A protein surface that mixes acidic, basic and nonpolar groups poses a double problem. A binder must cover the greasy patches, and it must also compensate each charge or backbone group that it strips of water. The site studied here, on a CinA C-terminal domain-containing protein from Clostridia, spread such a mixture over strand, helix and loop.

Target sequence: MDAAFLKYPDAAKVGELLGQKGLTLALAESCTGGLVSARITGVPGSSLYYKGGVVSYDNRVKEKVLGVNAQDLKLYGAVSRQVARGMALGVKDLLEADIALSVTGIAGPGGGTEDKPVGLVYIGLSSREITKEYELHLAGSRDEIRRATVKEALEILRSYLTMQ

Starting binder, a 64-residue minibinder: DEILRRFLRRVAKVLKRLGPDERIEAAPIRRDDDGTLRLELTVRRKGGEEERIIIAVPPPEEEE

Here is the predicted structure of the unmutated complex.
């Protein structure tokens, strides 16, 4: 019975594709606090392809654990294309995964500025073949923004894997 | 129609940030199965660089 497809169809599809292609996944999260990892691990058997993740909430974790460039953090801030890229590359290398996805953003209700408003989220995607960054503009409460981020992250993964 | 208003406000903010030298291509606005309104923009700069911007506004959380 495919109860996972009924409950978490996006995560189940990503897992199916990873398994079919023999690929492994690592995650680096910040504003989502582990919610992407939780959605992935909600699928039974995800340990076959999911290597794990790092929740790098403090910038020092991004730098020290994920190896994010300190100058990028200083110049562009943690919620930036550059840091999302660094987080994805860092966790891919750290956990020796085939594919990594990173999330950094402003879930609110505070922490936004005019230049970087609440709902701004960057996602990094890194594989052996590509590294891409996505700029998301989400709306809603803190919970809505965090959950929308999870959905967009899984959609990005699914789309990439379908094209392979 | 609160989801549509949220969505259009977000689109306006993103477009306001884009400069006059940037070329913007928009995919059609669509509604996902979960009710999320989505717009994907491809922004091309004069150097040939391409950036993908995703605006996505989910439906409000259900009330208890």
């Amino acid at each position: 019975m495919d109860a996972a497809f009924l409950k978490y169809p996006d995560a189940a599809k990503v897992g199916e594709l990873l398994g079919q292609k023999g690929l492994t996944l690592a995650l680096a999260e910040s504003c989502t606090g582990g919610l992407v990892s939780a959605r992935i691990t909600g699928v039974p058997g995800s340990s076959l392809y999911y290597k794990g993740g790092v929740v790098s909430y403090d910038n020092r974790v991004k730098e020290k654990v994920l190896g994010v460039n300190a100058q990028d953090l200083k110049l562009y801030g943690a919620v930036s294309r550059q840091v999302a890229r660094g987080m994805a590359l860092g966790v891919k290398d750290l956990l020796e995964a085939d594919i990594a996805l990173s999330v950094t953003g402003i879930a609110g209700p505070g922490g936004g500025t005019e230049d970087k408003p609440v709902g701004l989220v960057y996602i990094g995607l890194s594989s052996r073949e590509i590294t891409k960054e996505y700029e998301l503009h989400l709306a809603g409460s803190r919970d809505e923004i965090r959950r929308a981020t999870v959905k967009e992250a899984l959609e990005i993964l699914r789309s990439y894997l379908t094209m392979q | 129609d609160e989801i549509l208003r949220r969505f259009l406000r977000r689109v306006a903010k993103v477009l306001k940030r884009l400069g006059p030298d940037e070329r913007i291509e928009a995919a059609p606005i669509r509604r996902d199965d979960d009710g999320t309104l989505r717009l994907e923009l491809t922004v091309r700069r004069k150097g040939g660089e391409e950036e993908r911007i995703i605006i996505a506004v989910p439906p409000p959380e259900e009330e208890e």

All structures and binding outcomes below were predicted from modeled interfaces, and none was measured. Each variant was compared with its parent, the best design up to that point. Residues numbered above 64 belong to the target, and every mutation was in the binder.

## Variant 1: R52->N

R52 lay in the binder's fourth strand, with no assignable contacts because the starting design could not be placed reliably on the target. In the model, R52->N appeared to leave the binder better at binding. N52 rested against target Y134 and paired its backbone with E135, as neighboring strands do in a β-sheet. Removing a long cation near target K132 may have let the strands meet. This variant became the parent.

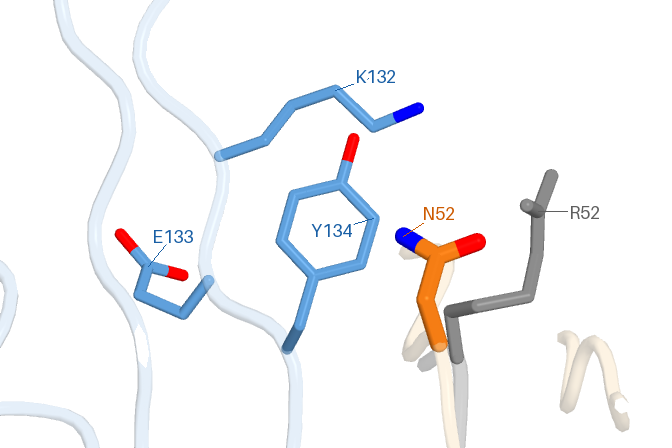
R52->N near target K132, E133 and Y134, with the old side chain gray, the new one orange and target residues blue. Dashes in these pictures mark polar contacts in a single prediction; the text goes by what most predictions agree on, which may be fewer bonds.

## Variant 2: E51->D

E51, in the same strand, formed a salt bridge with target R81 but lay close to the like charge of E135. When E51->D was evaluated for predicted binding, the call was neutral. The shorter acid kept the bridge and no longer approached E135, so relieving that repulsion was apparently not enough. The parent was retained.

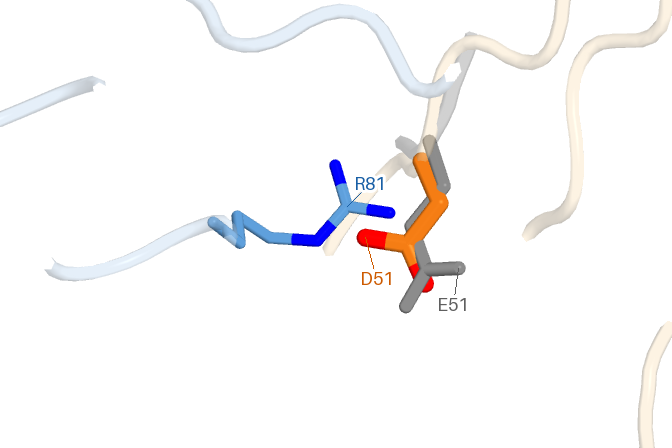
E51->D beside target R81.

## Variant 3: R38->L

R38, in the third strand, formed a salt bridge with E152 on a target helix. Judged against the parent, the R38->L variant's predicted hold was looser, and it was discarded. The model no longer settled on a binding position. Leucine cannot pair with a carboxylate, which suggested that the bridge helped locate the binder.

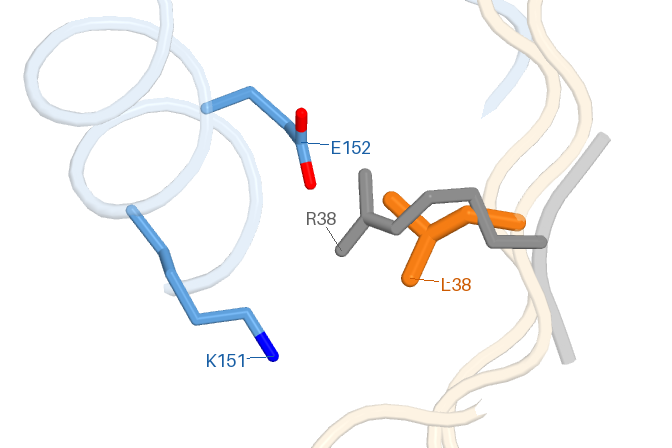
R38->L near target K151 and E152.

## Variant 4: I53->L and E61->F

I53, in the fourth strand, leaned on target E135. E61, in the tail, lay against the like-charged E144 and formed a salt bridge with target R147. Together the mutations appeared to worsen modeled binding, and both were dropped. No dependable placement emerged. Losing the R147 bridge was a plausible cause, though the two changes could not be separated.

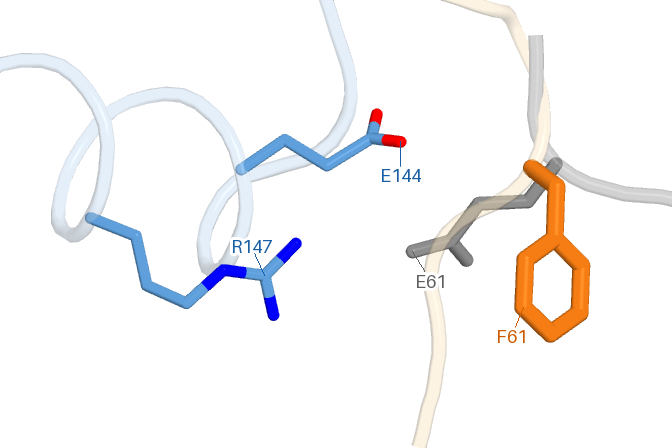
E61->F near target E144 and R147, with the variant laid onto the earlier design's pose.

## Variant 5: V14->A and E61->Y

V14, in the binder's helix, touched target H137, while E61 bridged to R147. The computed verdict on this pair was unfavorable, and the parent stood. Again the binder's position was uncertain. A second aromatic residue at 61 strengthened the suspicion that the acid mattered, but alanine's smaller reach toward H137 could also have been responsible.

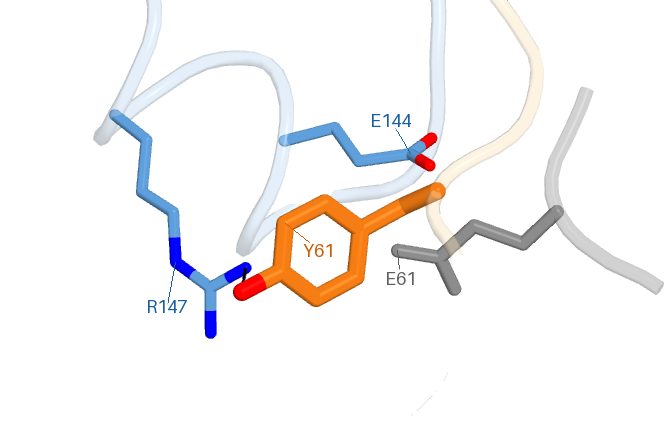
E61->Y near target E144 and R147.

## Variant 6: E22->T and D32->M

E22, in the first strand, had no lasting contact with the target. D32, in the second, sat near the like charge of target E152. The variant's predicted hold was firmer than the parent's, and both mutations were carried forward. Neither new residue touched the target consistently. Removing repulsion from E152 was a reasonable explanation, although a contribution from T22 could not be excluded.

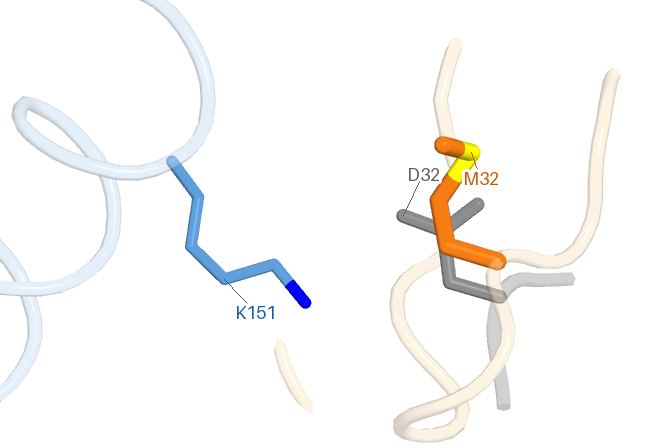
D32->M near target K151.

## Variant 7: E51->R

E51 still lay between an attractive target charge, R81, and a repulsive one, E135. Reversing its charge appeared to improve binding in the model, giving a new parent. R51 formed a salt bridge with E135, the backbone of binder E50 hydrogen-bonded to R81, and N52 gained a hydrogen bond to the backbone of target E133. Arginine probably succeeded where aspartate had made no difference because it turned E135 into a partner while R81 found another.

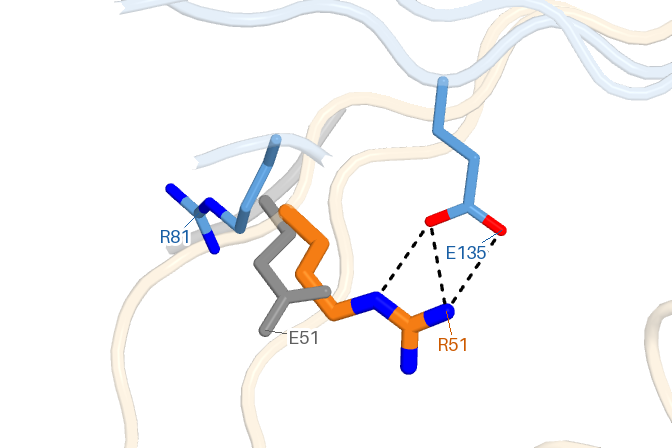
E51->R with target R81 and E135.

## Variant 8: I54->Q

I54, in the fourth strand, nestled against target Y134, L136 and I156, and its backbone paired with E135 and H137. The predicted effect of I54->Q was strongly unfavorable, and it was rejected. Glutamine preserved the backbone pairing but, of the three side-chain contacts, kept only L136. Hydrogen bonds from binder R17, E50 and N52 also vanished. A polar amide was probably a poor cover for this hydrophobic patch.

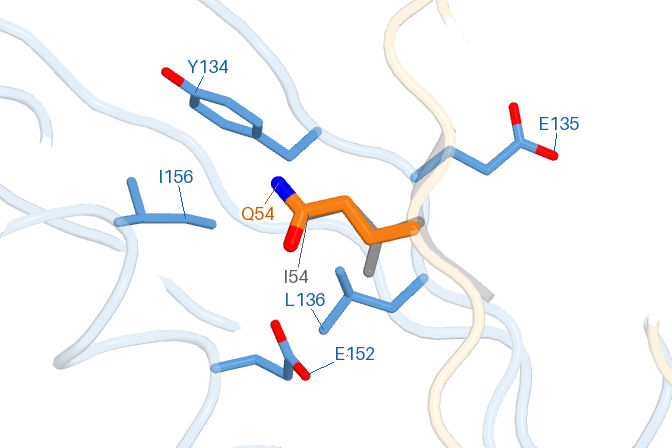
I54->Q among target Y134, E135, L136, E152 and I156.

## Variant 9: R10->D

R10, in the helix, hydrogen-bonded to the backbone of target L138 and touched A139. The R10->D variant's predicted hold was neither firmer nor looser, so the parent stayed. Aspartate only grazed A139, suggesting that arginine's contacts had contributed little net benefit.

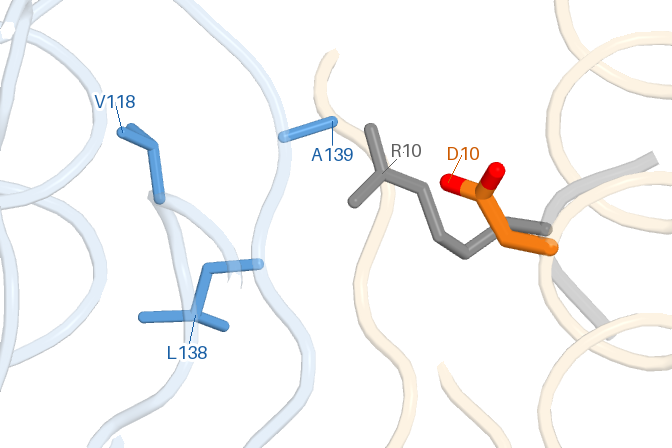
R10->D near target V118, L138 and A139.

## Variant 10: I53->T and I54->M

I53 lay against target E135, and I54 covered the Y134, L136 and I156 patch. In the model, the double mutation left the binder far worse at binding, and it was abandoned. The complex had no reliable arrangement. Threonine offers less nonpolar surface than isoleucine and methionine is more flexible, so either might have unsettled the paired strand.

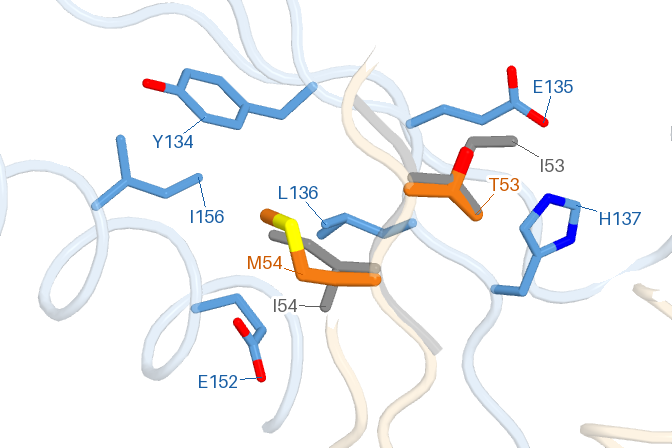
I54->M and I53->T with target Y134, E135, L136, H137, E152 and I156.

## Variant 11: I54->R and A56->L

I54 occupied the hydrophobic patch, while A56, farther along the strand, paired its backbone with target H137. The computed call was neutral, and neither mutation was kept. R54 lost I156 but still lay against Y134 and L136, and it formed a salt bridge with E152. L56 reached target L136, L138 and E152 and added backbone pairing with A139. These gains may have offset the loss of isoleucine, so arginine alone was not shown to be harmless.

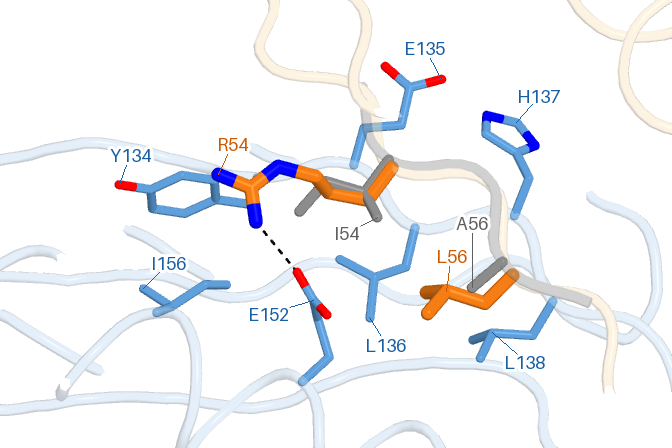
I54->R and A56->L with target Y134, E135, L136, H137, L138, E152 and I156.

## Variant 12: R10->H and P60->R

R10 contacted target L138 and A139, whereas P60, in the tail, had no persistent partner. This variant was predicted to hold more firmly and replaced the parent. H10 hydrogen-bonded to the backbone of target H137 and lay against H137 and A139, while R60 merely brushed E144. Elsewhere, binder D33 took over a salt bridge to K151 from D34, N52 reached K132, and I54 reached E152. The compact histidine ring may have fitted the target strand better, but its effect was not isolated.

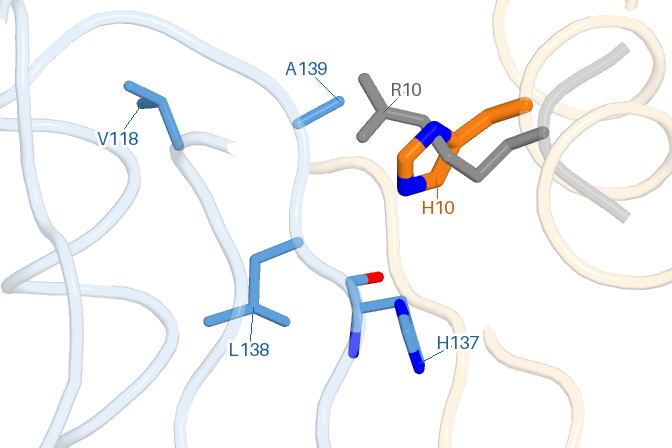
R10->H near target V118, H137, L138 and A139.

## Variant 13: D34->E and A56->S

D34, in a loop, touched target K151, and A56 now paired with both H137 and A139. The mutations appeared to weaken modeled binding and were discarded. S56 kept the backbone bonds. E34 bridged to K151, but D33 lost its own bridge, H10 left A139, and N52 left K132. The new ion pair thus seemed only an exchange, and serine's hydroxyl may have been ill suited to the neighborhood of L138.

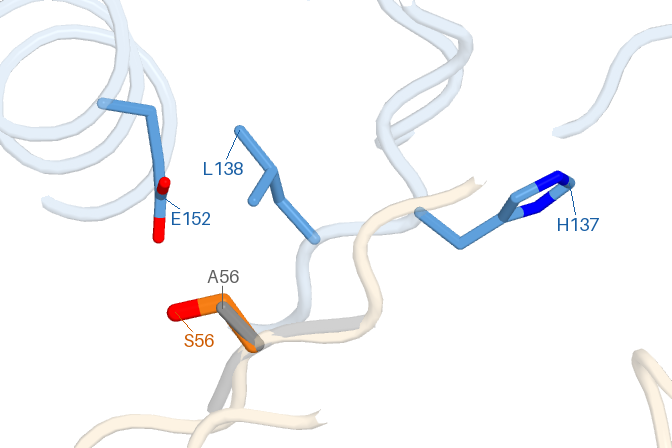
A56->S near target H137, L138 and E152.

## Variant 14: R6->W and E50->K

R6, in the helix, scarcely reached target G140. E50, in the loop before the fourth strand, hydrogen-bonded through its backbone to R81. The predicted effect was strongly unfavorable, and the parent remained. W6 settled against target L138 and A139, but H10 lost its hydrogen bond and its A139 contact. K50 had no lasting partner, and R51 now lay near the like-charged R81. Tryptophan may have displaced H10, or lysine may have made the loop too positive.

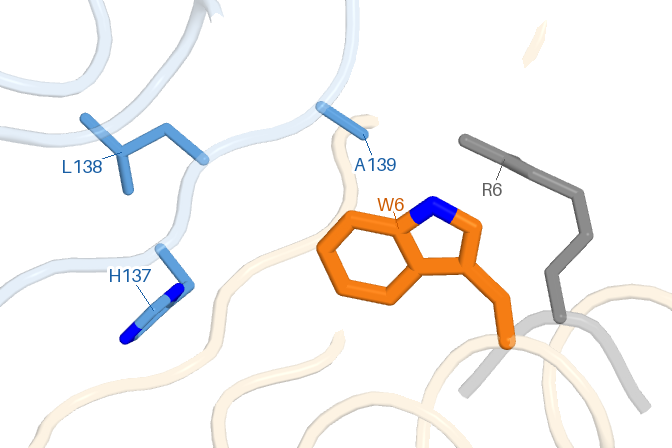
R6->W near target H137, L138 and A139, with the old binder laid onto the new pose.

## Variant 15: I54->L and E61->P

I54 contacted target Y134, L136, E152 and I156. E61 bridged to R147 and hydrogen-bonded through its backbone to E144. Against the parent, the variant's predicted hold was looser, and it was set aside. L54 kept the hydrophobic contacts and backbone pairing, giving up only E152, whereas P61 disengaged. Proline has neither a charge nor a backbone NH, making the tail the likelier, though unproven, source of the loss.

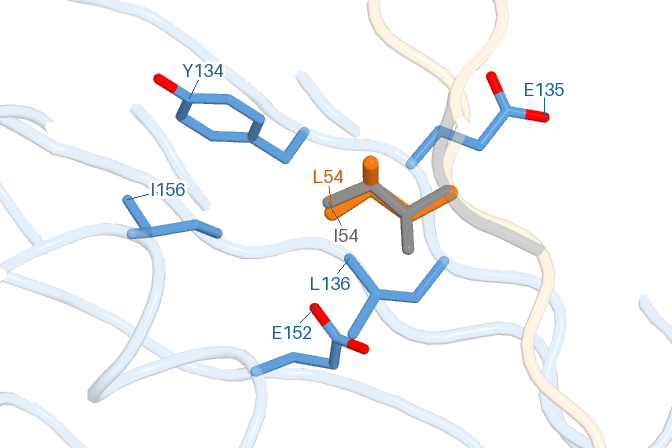
I54->L among target Y134, E135, L136, E152 and I156.

## Variant 16: E50->S and R51->F

E50 engaged target R81 through its backbone, and R51 bridged to E135. In the model, replacing both left the binder much worse at binding, so neither change survived. S50 lost steady contact, and F51 lay against R81. An aromatic ring can stack on arginine, but that apparently did not repay the two lost polar interactions.

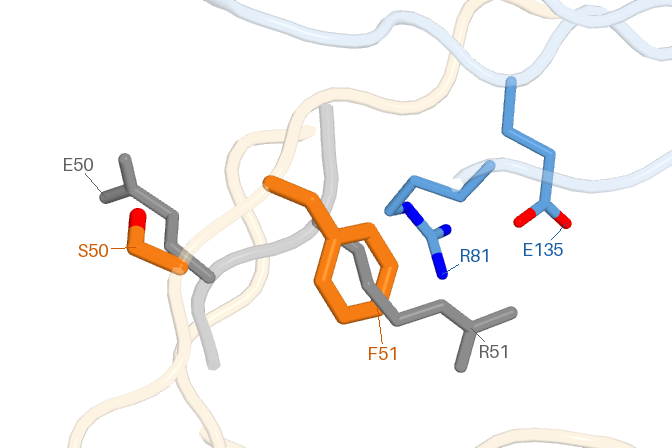
R51->F and E50->S with target R81 and E135.

## Variant 17: R51->E and N52->R

R51 paired with target E135, while N52 touched K132 and Y134 and hydrogen-bonded to the backbones of E133 and E135. The computed verdict on restoring both starting residues was strongly unfavorable, and the parent was kept. E51 regained R81 but again faced E135. R52 lost the E133 bond and sat near positively charged K132. Two like-charge encounters probably explained the result, in agreement with the earlier single mutations.

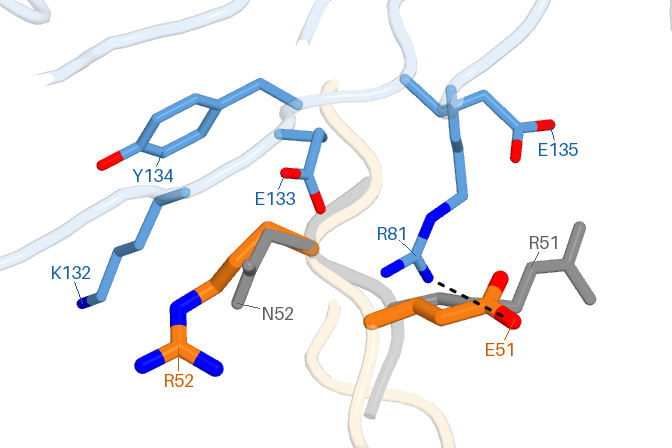
N52->R and R51->E with target R81, K132, E133, Y134 and E135.

## Variant 18: E49->P and R51->V

E49, in the loop, formed a salt bridge with target R81, and R51 formed one with E135. The variant's predicted hold was looser, and it was not pursued. P49 had no steady partner, V51 simply touched R81, and E50 lost its backbone bond. Valine favors strands, but that presumably could not make up for two missing ion pairs.

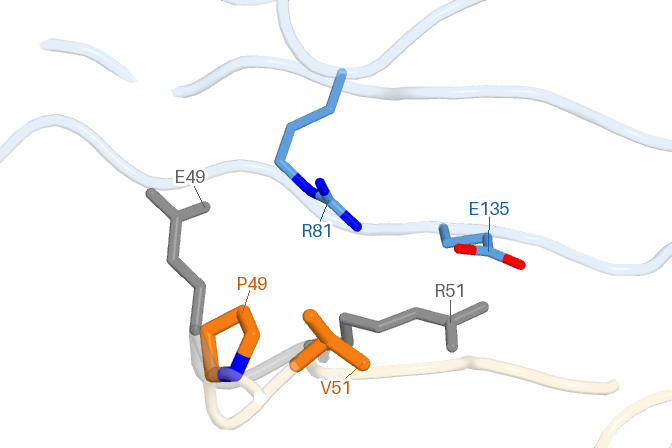
R51->V and E49->P with target R81 and E135.

## Variant 19: T42->I and I53->L

T42, in the third strand, made no regular target contact, and I53 leaned on target E135. The pair appeared to improve modeled binding and was adopted. L53 touched both E135 and H137, and binder M32 gained contact with K151, although N52 left K132 and V57 left A139. Leucine may have fitted better, or I42, still without a target partner, may have steadied the binder's sheet. The result also cast further suspicion on E61->F in variant 4, which had shared I53->L.

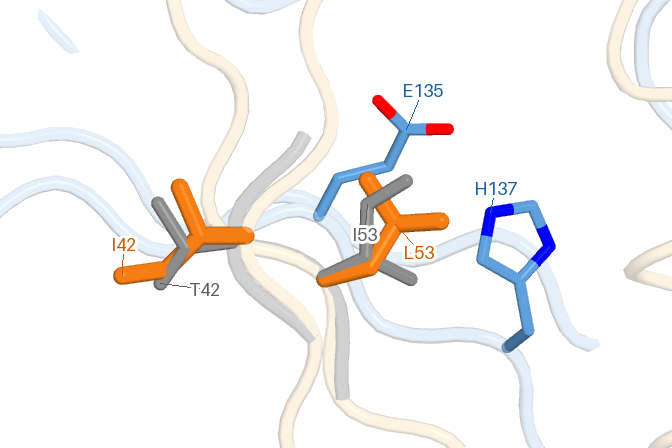
I53->L and T42->I, with target E135 and H137.

## The resulting design

Variant 19 was the best design overall, with a confidently modeled interface and far better predicted binding than the start. It carried R10->H, E22->T, D32->M, T42->I, E51->R, R52->N, I53->L and P60->R.

Final sequence: DEILRRFLRHVAKVLKRLGPDTRIEAAPIRRMDDGTLRLELIVRRKGGEERNLIIAVPPREEEE

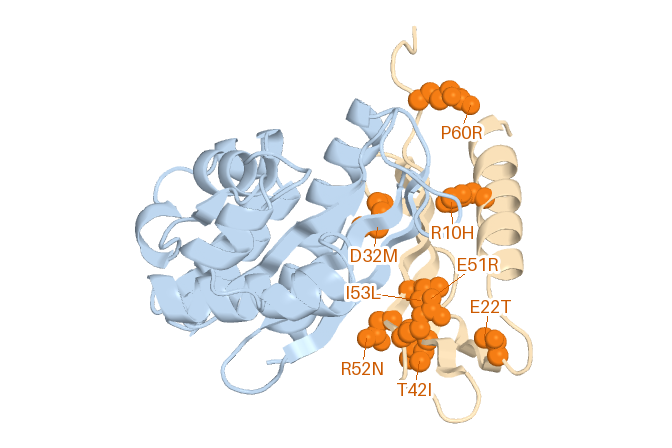
The final complex, with the target pale blue, the binder pale orange and side chains that differ from the start as orange spheres.

The predictions favored a binder strand paired with the target backbone from E133 to A139, through binder positions 52, 54 and 56. Along it, they preferred arginine at 51 for target E135, a small neutral amide at 52 beside K132, and isoleucine at 54 over Y134, L136 and I156. Binder H10, V14 and L53 surrounded target H137, though none was tested alone.

Around this core, the models favored complementary charges, most clearly binder R38 against target E152. Evidence from paired mutations also supported acids at binder 49 and 50 near R81, an acid at 61 for R147, and a neutral residue at 32. The predictions argued against placing acids near target E135 or E152, placing a cation beside K132, putting glutamine on the hydrophobic patch, or trading salt bridges for nonpolar bulk.